# Fitting a nanobody to the beta sheet of Treponema SecB

A histidine, the first of an adjacent pair on a beta strand, marks our site on preprotein translocase subunit SecB from an unclassified Treponema.

Target sequence: MNNEYTEFVKAIELSAVNLVESHEKVFFTPSDAQLDKVKIDTEHAYNKDDPINQDSTLLNHHKYKFTFSVDDKTYFVAEYIVFIAFTIKDKETVERLLKIEEIKQMFINKQIDRLVWSYLRGIVMDAFNKHSLRPIPLPLLC

Starting nanobody: QVQLQESGGGLVQPGGSLRLSCAASGTTFRLQGLGWYRQAPGKERELVASIYGVGYAIYAESVEGRFTISRDNVKNTLYLQMNSLKPEDTAMYYCRDLFDGSWGQGTQVTVSS

Predicted structure:
């Protein structure tokens, strides 16, 4: 399984991570004391039916909603649609290995989710700054 | 809880055109990923076109250049413009929310001489 996953990763190359749509809303500005206890709620969905091999590209769309709260009150919401694309270097290898559910799940969990999260960490920091809020970084993924 | 309602299907001659509509409600429309799928008799449901955000569109090879997906965020409506229709396009057409997986009930398109 690890050898097959490595073979799969060598058959592709990251070509794009793009912000497709965003929506950000400030409800109120918390005090500095309240910001010591910020709660972050994350909702995530992705399109399971994205085409695997359109124009020699793997495409995947992710929707994230981040809800930031203090004292059980939401003060900032940020929603994003992100597009991530990989160029296929070896089509036969990709078509064969993506039929294996474990390889597909490892690709999503180890590559796509981590790349998108890292990208969104930067976007969220900029969003706080744009709205004159003290930035709260997204936590590490387990 | 996205609710989807398709319309605009019908009988058309080969080479003709139809425009399908899908009214969507229940969430912020511009943040939906939306798609059209079709199912011909005896076949599995297949993706025809998808759209994310205000204009990021993807098409199946069989319809590229003939079909155009679009959305109107004021009317909360998804469209599929189908031109140069072929008998092979005969199917039940479904609208879908690509993130939560909700389906509409479908509208029949029949292309026959």
């Amino acid at each position: 399984m690890n050898n097959e996953y490595t073979e799969f990763v060598k058959a592709i190359e990251l070509s794009a991570v793009n912000l497709v749509e965003s929506h950000e809303k400030v409800f109120f500005t918390p005090s500095d004391a309240q910001l010591d206890k910020v709660k972050i709620d994350t909702e995530h969905a992705y399109n399971k039916d994205d085409p695997i091999n359109q124009d020699s590209t793997l495409l995947n769309h992710h929707k994230y909603k981040f809800t930031f709260s203090v004292d059980d009150k939401t003060y900032f919401v940020a929603e994003y649609i992100v597009f991530i694309a990989f160029t296929i270097k070896d089509k036969e290898t990709v078509e064969r290995l993506l039929k294996i559910e474990e390889i597909k799940q490892m690709f999503i969990n180890k590559q796509i989710d981590r790349l998108v999260w890292s990208y969104l960490r930067g976007i969220v920091m900029d969003a706080f700054n744009k709205h004159s809020l003290r930035p709260i970084p997204l936590p590490l993924l387990c | 809880q996205v609710q989807l309602q398709e319309s605009g299907g019908g009988l058309v001659q080969p080479g003709g055109s139809l425009r399908l509509s899908c009214a969507a409600s229940g969430t912020t429309f511009r943040l939906q990923g939306l798609g059209w799928y079709r199912q011909a008799p005896g076949k599995e449901r297949e993706l025809v076109a998808s759209i994310y955000g205000v204009g990021y569109a993807i098409y199946a090879e069989s319809v590229e250049g003939r079909f155009t997906i679009s959305r109107d965020n004021v009317k909360n409506t998804l469209y599929l413009q189908m031109n140069s229709l072929k008998p092979e396009d005969t199917a039940m057409y479904y609208c879908r929310d690509l993130f939560d997986g909700s389906w509409g009930q479908g509208t029949q398109v029949t292309v026959s001489s």

That histidine is target H61; numbering is sequential along each chain and follows no antibody scheme. Nothing here comes from an assay: structures and binding effects are all predictions. Every change is in the binder, and each mutant is built on the running best, initially the starting nanobody.

## 1. Q32->R

Q32 lies in CDR1, with unknown contacts because the starting nanobody cannot be placed reliably. The Q32->R variant is predicted to bind worse. It has no dependable pose either, so there is no structural explanation.

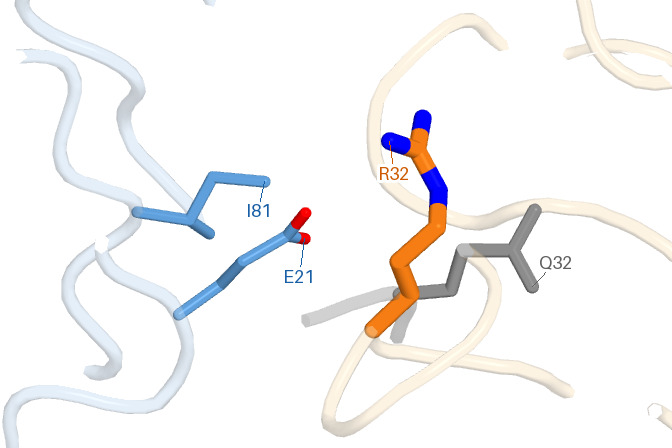
Q32->R near target E21 and I81, with the old binder overlaid on the new pose (old side chain gray, new orange, target residues blue). Throughout, dashed lines are the polar contacts of just the one model drawn; the text goes by what most predictions agree on, which may be fewer bonds.

## 2. L31->G

This mutant strips the side chain from the neighboring CDR1 leucine, whose partners are likewise unknown. Predicted affinity is diminished versus the running best. The pose stays unresolved; glycine may cost hydrophobic surface or loosen the loop.

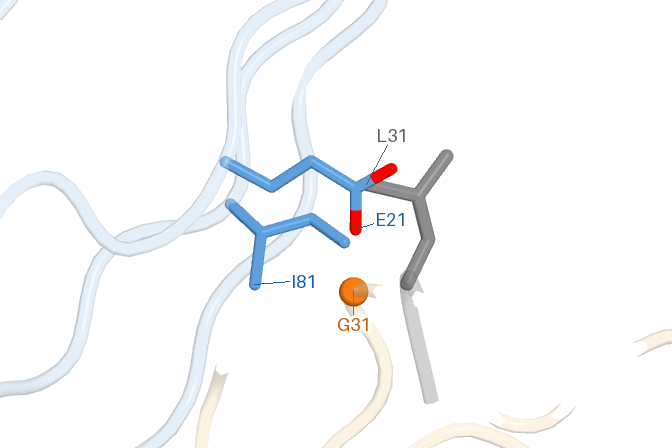
L31->G near target E21 and I81, with the old binder overlaid on the new pose.

## 3. L31->M

The same leucine becomes methionine, longer and unbranched. With the running best as the baseline, L31->M raises predicted affinity and is carried forward. A credible pose appears, with M31 against target E21, S22, H23, E79, Y80 and I81, and its backbone hydrogen-bonded to target K63. Its flexible side chain probably settles between these strands more easily than a forked one.

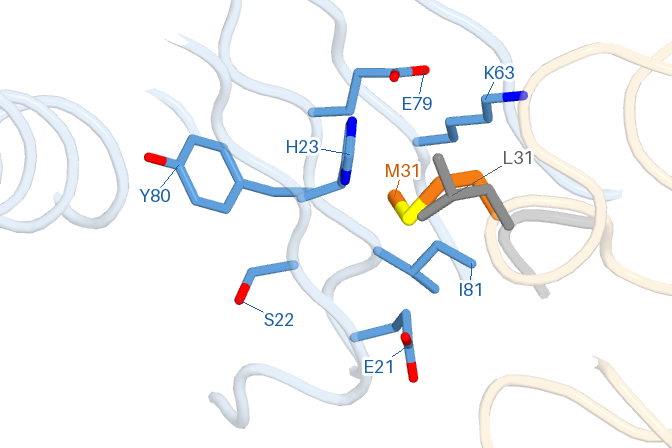
L31->M among target E21, S22, H23, K63, E79, Y80 and I81.

## 4. Q32->I + Y56->N

Q32 has no persistent target partner, while Y56 in CDR2 rests on target H61 and F83. The double variant is predicted to bind far worse. It loses the defined pose, and this mutant alone cannot tell us which change is responsible.

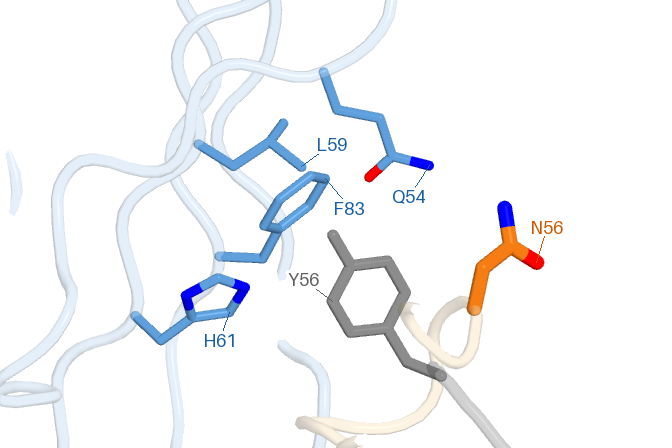
Y56->N overlaid on the earlier pose, near target Q54, L59, H61 and F83.

## 5. Y56->N

Now only the tyrosine lying against target H61 and F83 is replaced. Predicted affinity is greatly improved over the running best, and N56 stays. It makes no steady contact itself, but binder I58 now meets target L59 and binder L98 meets target N47. Binder F99 leaves target H62, and binder E64 approaches the like-charged target D55.

Removing the bulky ring may let the nanobody seat better overall. The comparison also implicates Q32->I in the previous loss, perhaps because beta branching distorts CDR1.

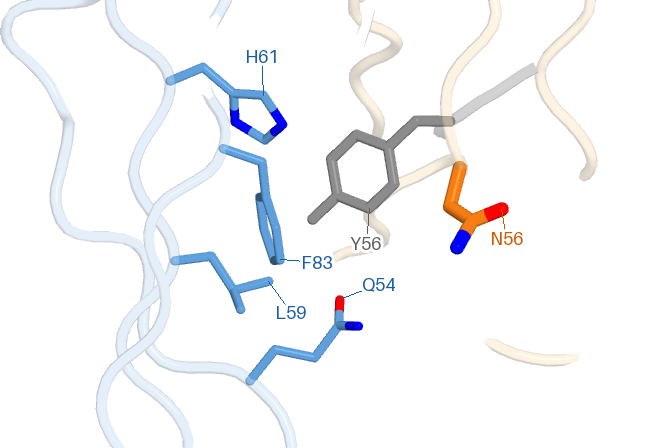
Y56->N near target Q54, L59, H61 and F83.

## 6. R30->F + Y52->W

R30 in CDR1 lies against target H23 and forms a salt bridge with E79. Y52 in CDR2 hydrogen-bonds to target N47 and leans on H61. Against the running best, the pair sharply lowers predicted affinity.

F30 touches target E21 and H23, and W52 touches target N47 and H61, but both polar bonds are gone. Either loss could matter, and neither binder F99 regaining target H62 nor binder E64 leaving target D55 compensates.

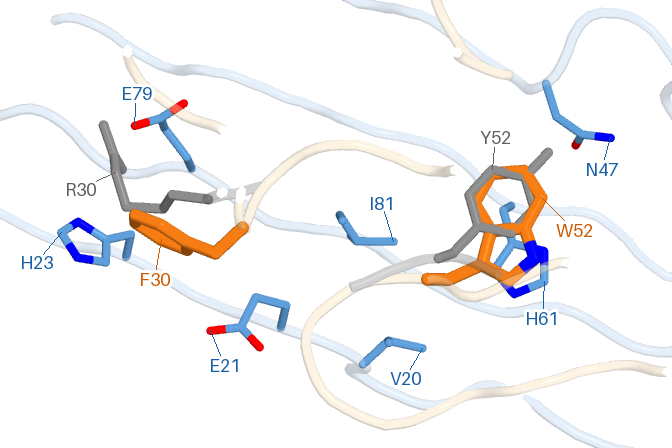
R30->F + Y52->W near target E21, H23, N47, H61 and E79.

## 7. F99->L

F99 in CDR3 nestles among target A45, Y46, K63 and I81. The F99->L variant is expected to bind far worse. No reliable pose remains, which suggests that this patch needs the size or flatness of the ring as well as its hydrophobicity.

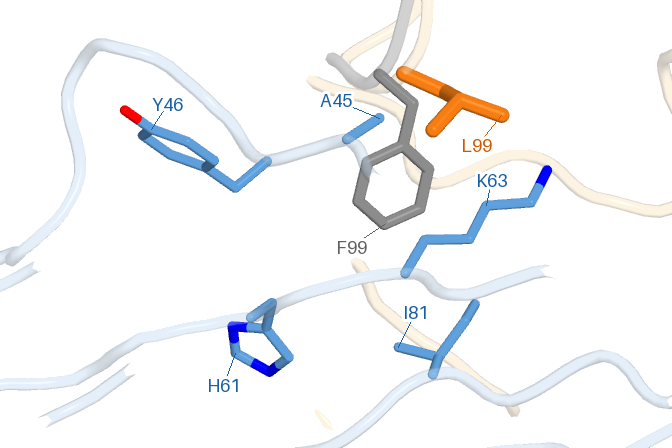
F99->L overlaid on the earlier pose, near target A45, Y46, K63 and I81.

## 8. L98->Q

L98 in CDR3 sits against target loop residue N47. Computed affinity is greatly diminished versus the running best. Yet Q98 keeps that packing, hydrogen-bonds to N47 and pairs backbones with target K48. Binder R96 also reaches K48, and binder F99 gains target H61 and H62. These contacts do not explain the loss; the cost of stripping water from an amide might.

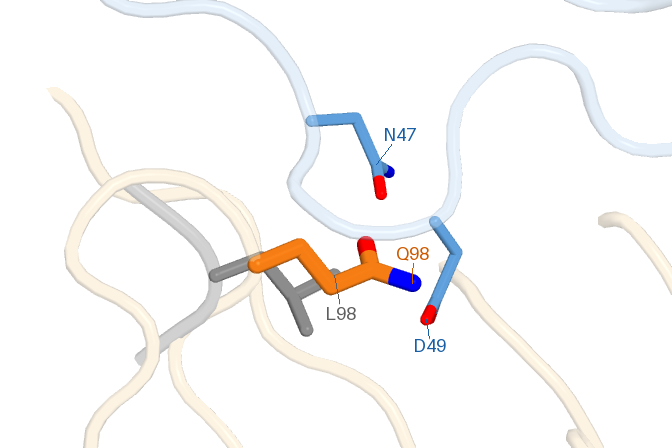
L98->Q beside target N47 and D49.

## 9. R30->K + Q32->M

R30 contacts target H23 and pairs with E79, while Q32 only grazes target I81. Relative to the running best, the two changes raise predicted affinity, and both are kept.

K30 lies along target E21 and H23, moves the salt bridge to E21 and hydrogen-bonds to the S22 backbone. M32 finds no lasting partner. Binder F99 regains target H62 and binder E64 leaves target D55, though binder R96 nears the like-charged target K48. The lysine's new bonds are a plausible cause, but neither change is tested alone.

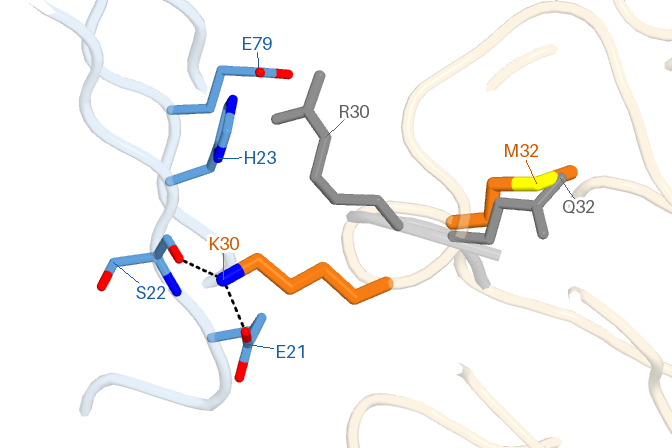
R30->K + Q32->M near target E21, S22, H23 and E79.

## 10. F99->R

The F99 ring now touches target A45, Y46, H62, K63 and I81. The F99->R variant is predicted to bind far worse. It cannot be placed with confidence, plausibly because a positive charge suits neither the nonpolar surface nor nearby K63.

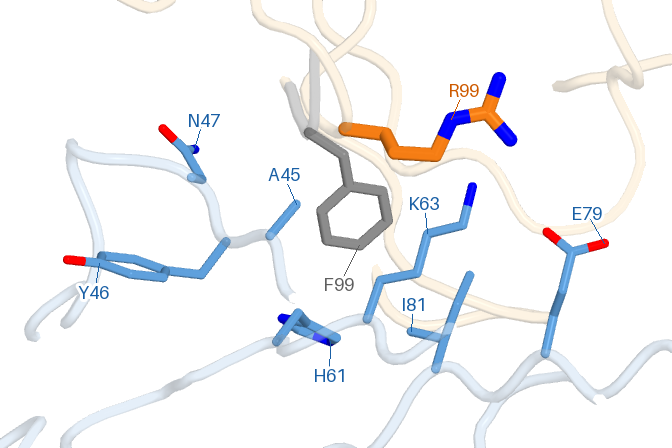
F99->R overlaid on the earlier pose, near target A45, Y46, K63 and I81.

## 11. Y52->R + I58->F

In CDR2, Y52 bridges target N47 and H61, and I58 rests on target L59. Modelled affinity falls far below that of the running best. The pose becomes uncertain; losing the tyrosine's contacts or crowding L59 with a ring could each be responsible.

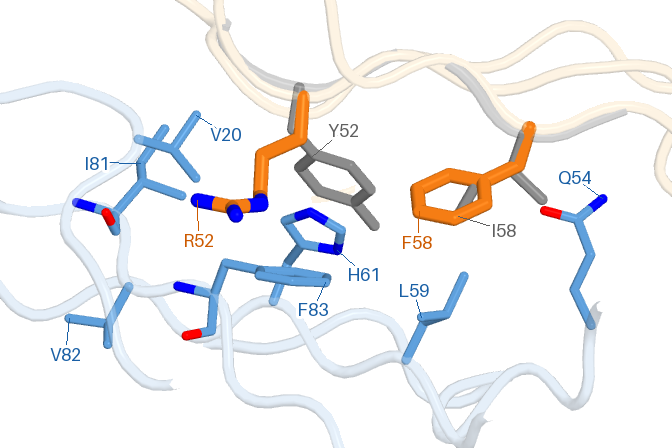
Y52->R + I58->F overlaid on the earlier pose, near target Q54, L59, H61 and F83.

## 12. Y52->P + F99->L

This mutant replaces two rings: Y52, on target N47 and H61, and F99, on the patch around target Y46 and I81. With the running best as the baseline, it lowers predicted affinity steeply. No trustworthy pose emerges. F99->L was already damaging alone, so proline's share is unknown.

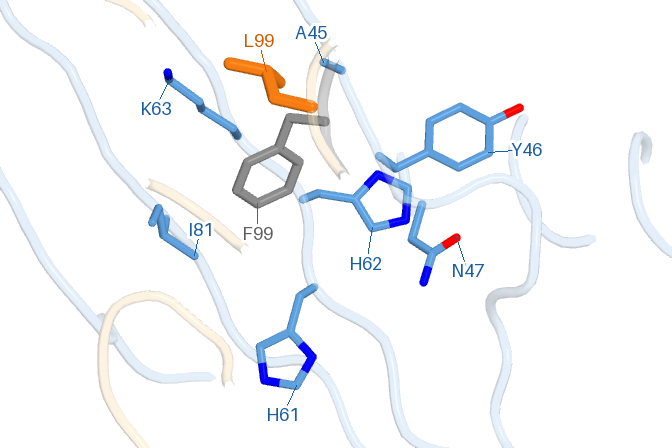
F99->L overlaid on the earlier pose, near target A45, Y46, H62, K63 and I81.

## 13. Y52->W + F99->L

The same two contact points change, this time with position 52 remaining aromatic. The variant is predicted to bind far worse. It too lacks a settled pose, so a larger ring at 52 apparently cannot make up for losing the one at 99.

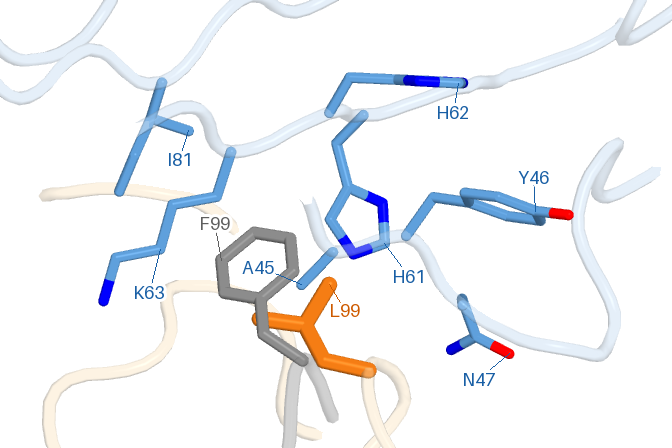
F99->L near target A45, Y46, N47, H61, H62, K63 and I81.

## 14. I58->R

I58 makes a hydrophobic contact with target L59. Predicted affinity is roughly retained from the running best, which keeps its isoleucine. R58 still touches L59 and adds target Q54, but three hydrogen bonds disappear: binder Y37 to target D49, binder N56 to target H61, and the binder Y59 backbone to Q54. Arginine's aliphatic stem probably stands in for isoleucine, with gains and losses about cancelling.

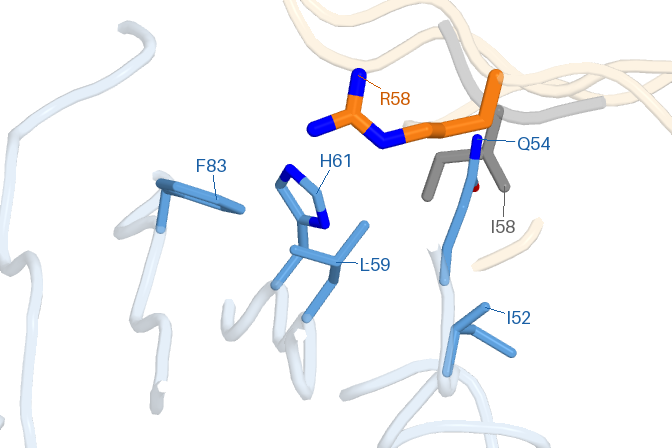
I58->R near target I52, Q54, L59, H61 and F83.

## 15. M31->Y

M31 fits between the target segments E21 to H23 and E79 to I81, with its backbone bonded to target K63. Against the running best, M31->Y greatly lowers expected affinity. The pose is no longer defined, and a rigid phenol ring is probably too bulky here.

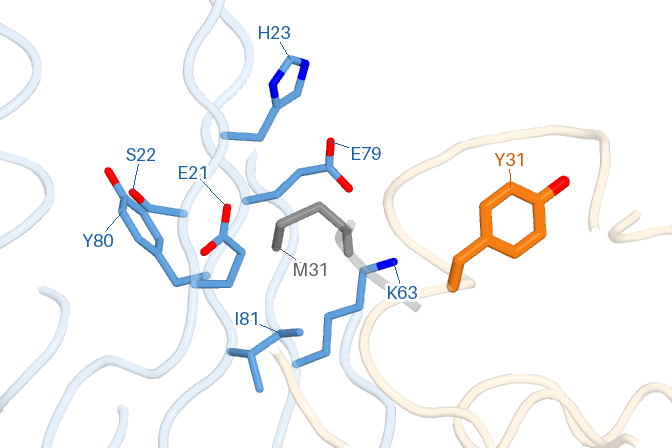
M31->Y overlaid on the earlier pose, near target E21, H23, E79 and I81.

## 16. L98->F

The leucine against target N47 becomes aromatic. The L98->F variant is predicted to bind far worse, and it has no reliable placement. Taken with the glutamine result, this suggests that position 98 is sensitive to shape as well as polarity.

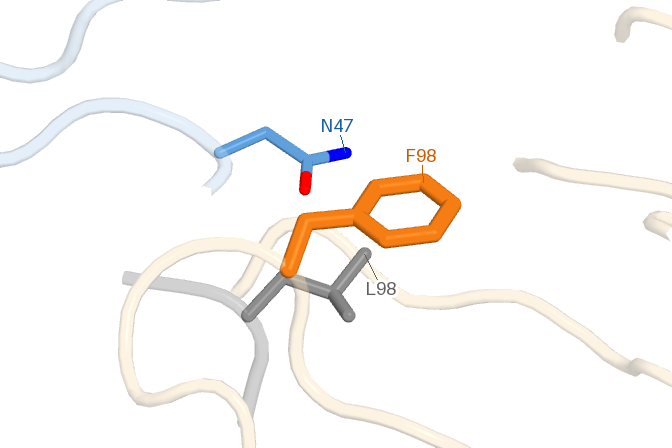
L98->F beside target N47.

## 17. M31->L + L98->A

M31 spans the target strands carrying S22 and Y80, and L98 covers target N47. Predicted affinity is much diminished versus the running best.

L31 loses S22 and Y80 but keeps its other contacts, and A98 still touches N47. Binder Y37 and F99 gain packing against target D49 and H61 respectively, binder Y59 loses its bond to target Q54, and binder R96 leaves target K48. Both shorter side chains may fit more loosely. That agrees with the earlier preference for M31, although the loss cannot be apportioned.

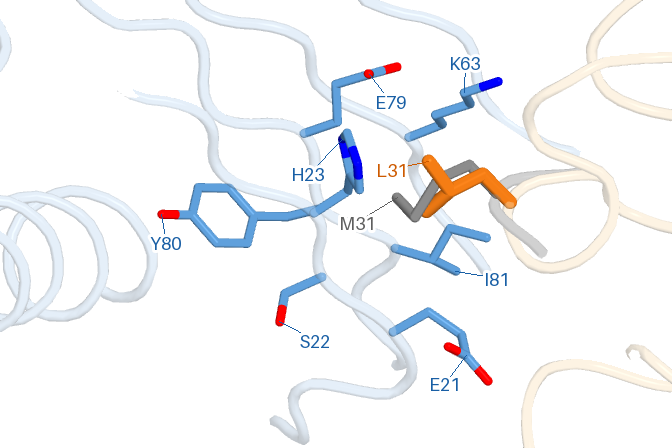
M31->L among target E21, S22, H23, K63, E79, Y80 and I81.

## 18. M31->V + R96->Q

M31 lies between its two target strands, while R96 in CDR3 forms a salt bridge with target D49 close to the positive K48. Relative to the running best, the pair lowers predicted affinity by a wide margin. No dependable pose is left. Valine may be too short, or losing the salt bridge may outweigh any relief from repulsion.

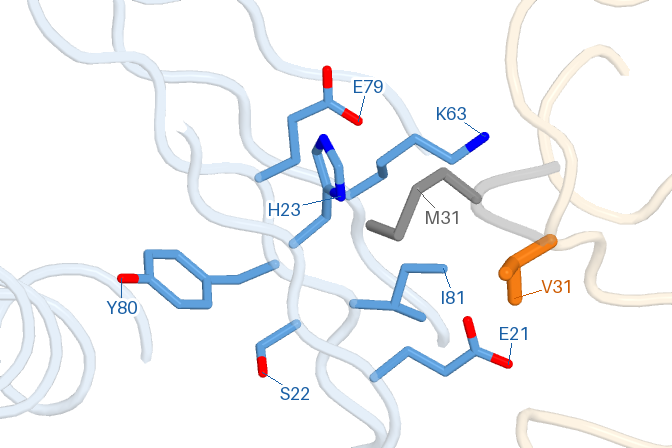
M31->V among target E21, S22, H23, K63, E79, Y80 and I81.

## What this target wants from a binder

The overall best is mutant 9, carrying R30->K + L31->M + Q32->M + Y56->N. It is predicted to bind far better than the start, with a confidently modelled interface.

Final sequence: QVQLQESGGGLVQPGGSLRLSCAASGTTFKMMGLGWYRQAPGKERELVASIYGVGNAIYAESVEGRFTISRDNVKNTLYLQMNSLKPEDTAMYYCRDLFDGSWGQGTQVTVSS

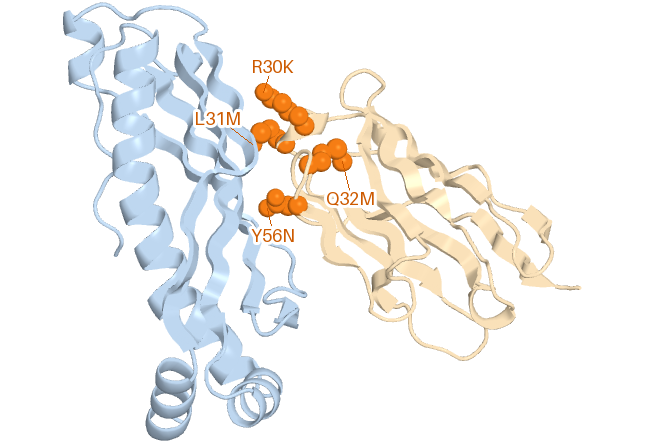
The final complex, with the target pale blue, the binder pale orange and side chains that differ from the start as orange spheres.

The predictions favor two hydrophobic anchors: a flexible methionine at binder position 31, between the target strands bearing H23 and I81, and a phenylalanine at 99, against target A45, Y46, H62, K63 and I81. Glycine, leucine and tyrosine at 31 all fare worse, as do leucine and arginine at 99. Position 98 favors leucine against target N47 over glutamine or phenylalanine. At 56, a small polar asparagine is much preferred to tyrosine, and in the final model it touches target V20 and hydrogen-bonds to H61.

Around these, the best model has a positive residue at 30 facing the target's glutamates, Y52 bonded to target N47, and R96 paired with target D49. These positions change only in pairs, so their preferences are less certain. Position 58 accepts isoleucine or arginine against target L59. Position 32 tolerates methionine, but the predictions argue against arginine or isoleucine there, even though it lies at the fringe of the interface.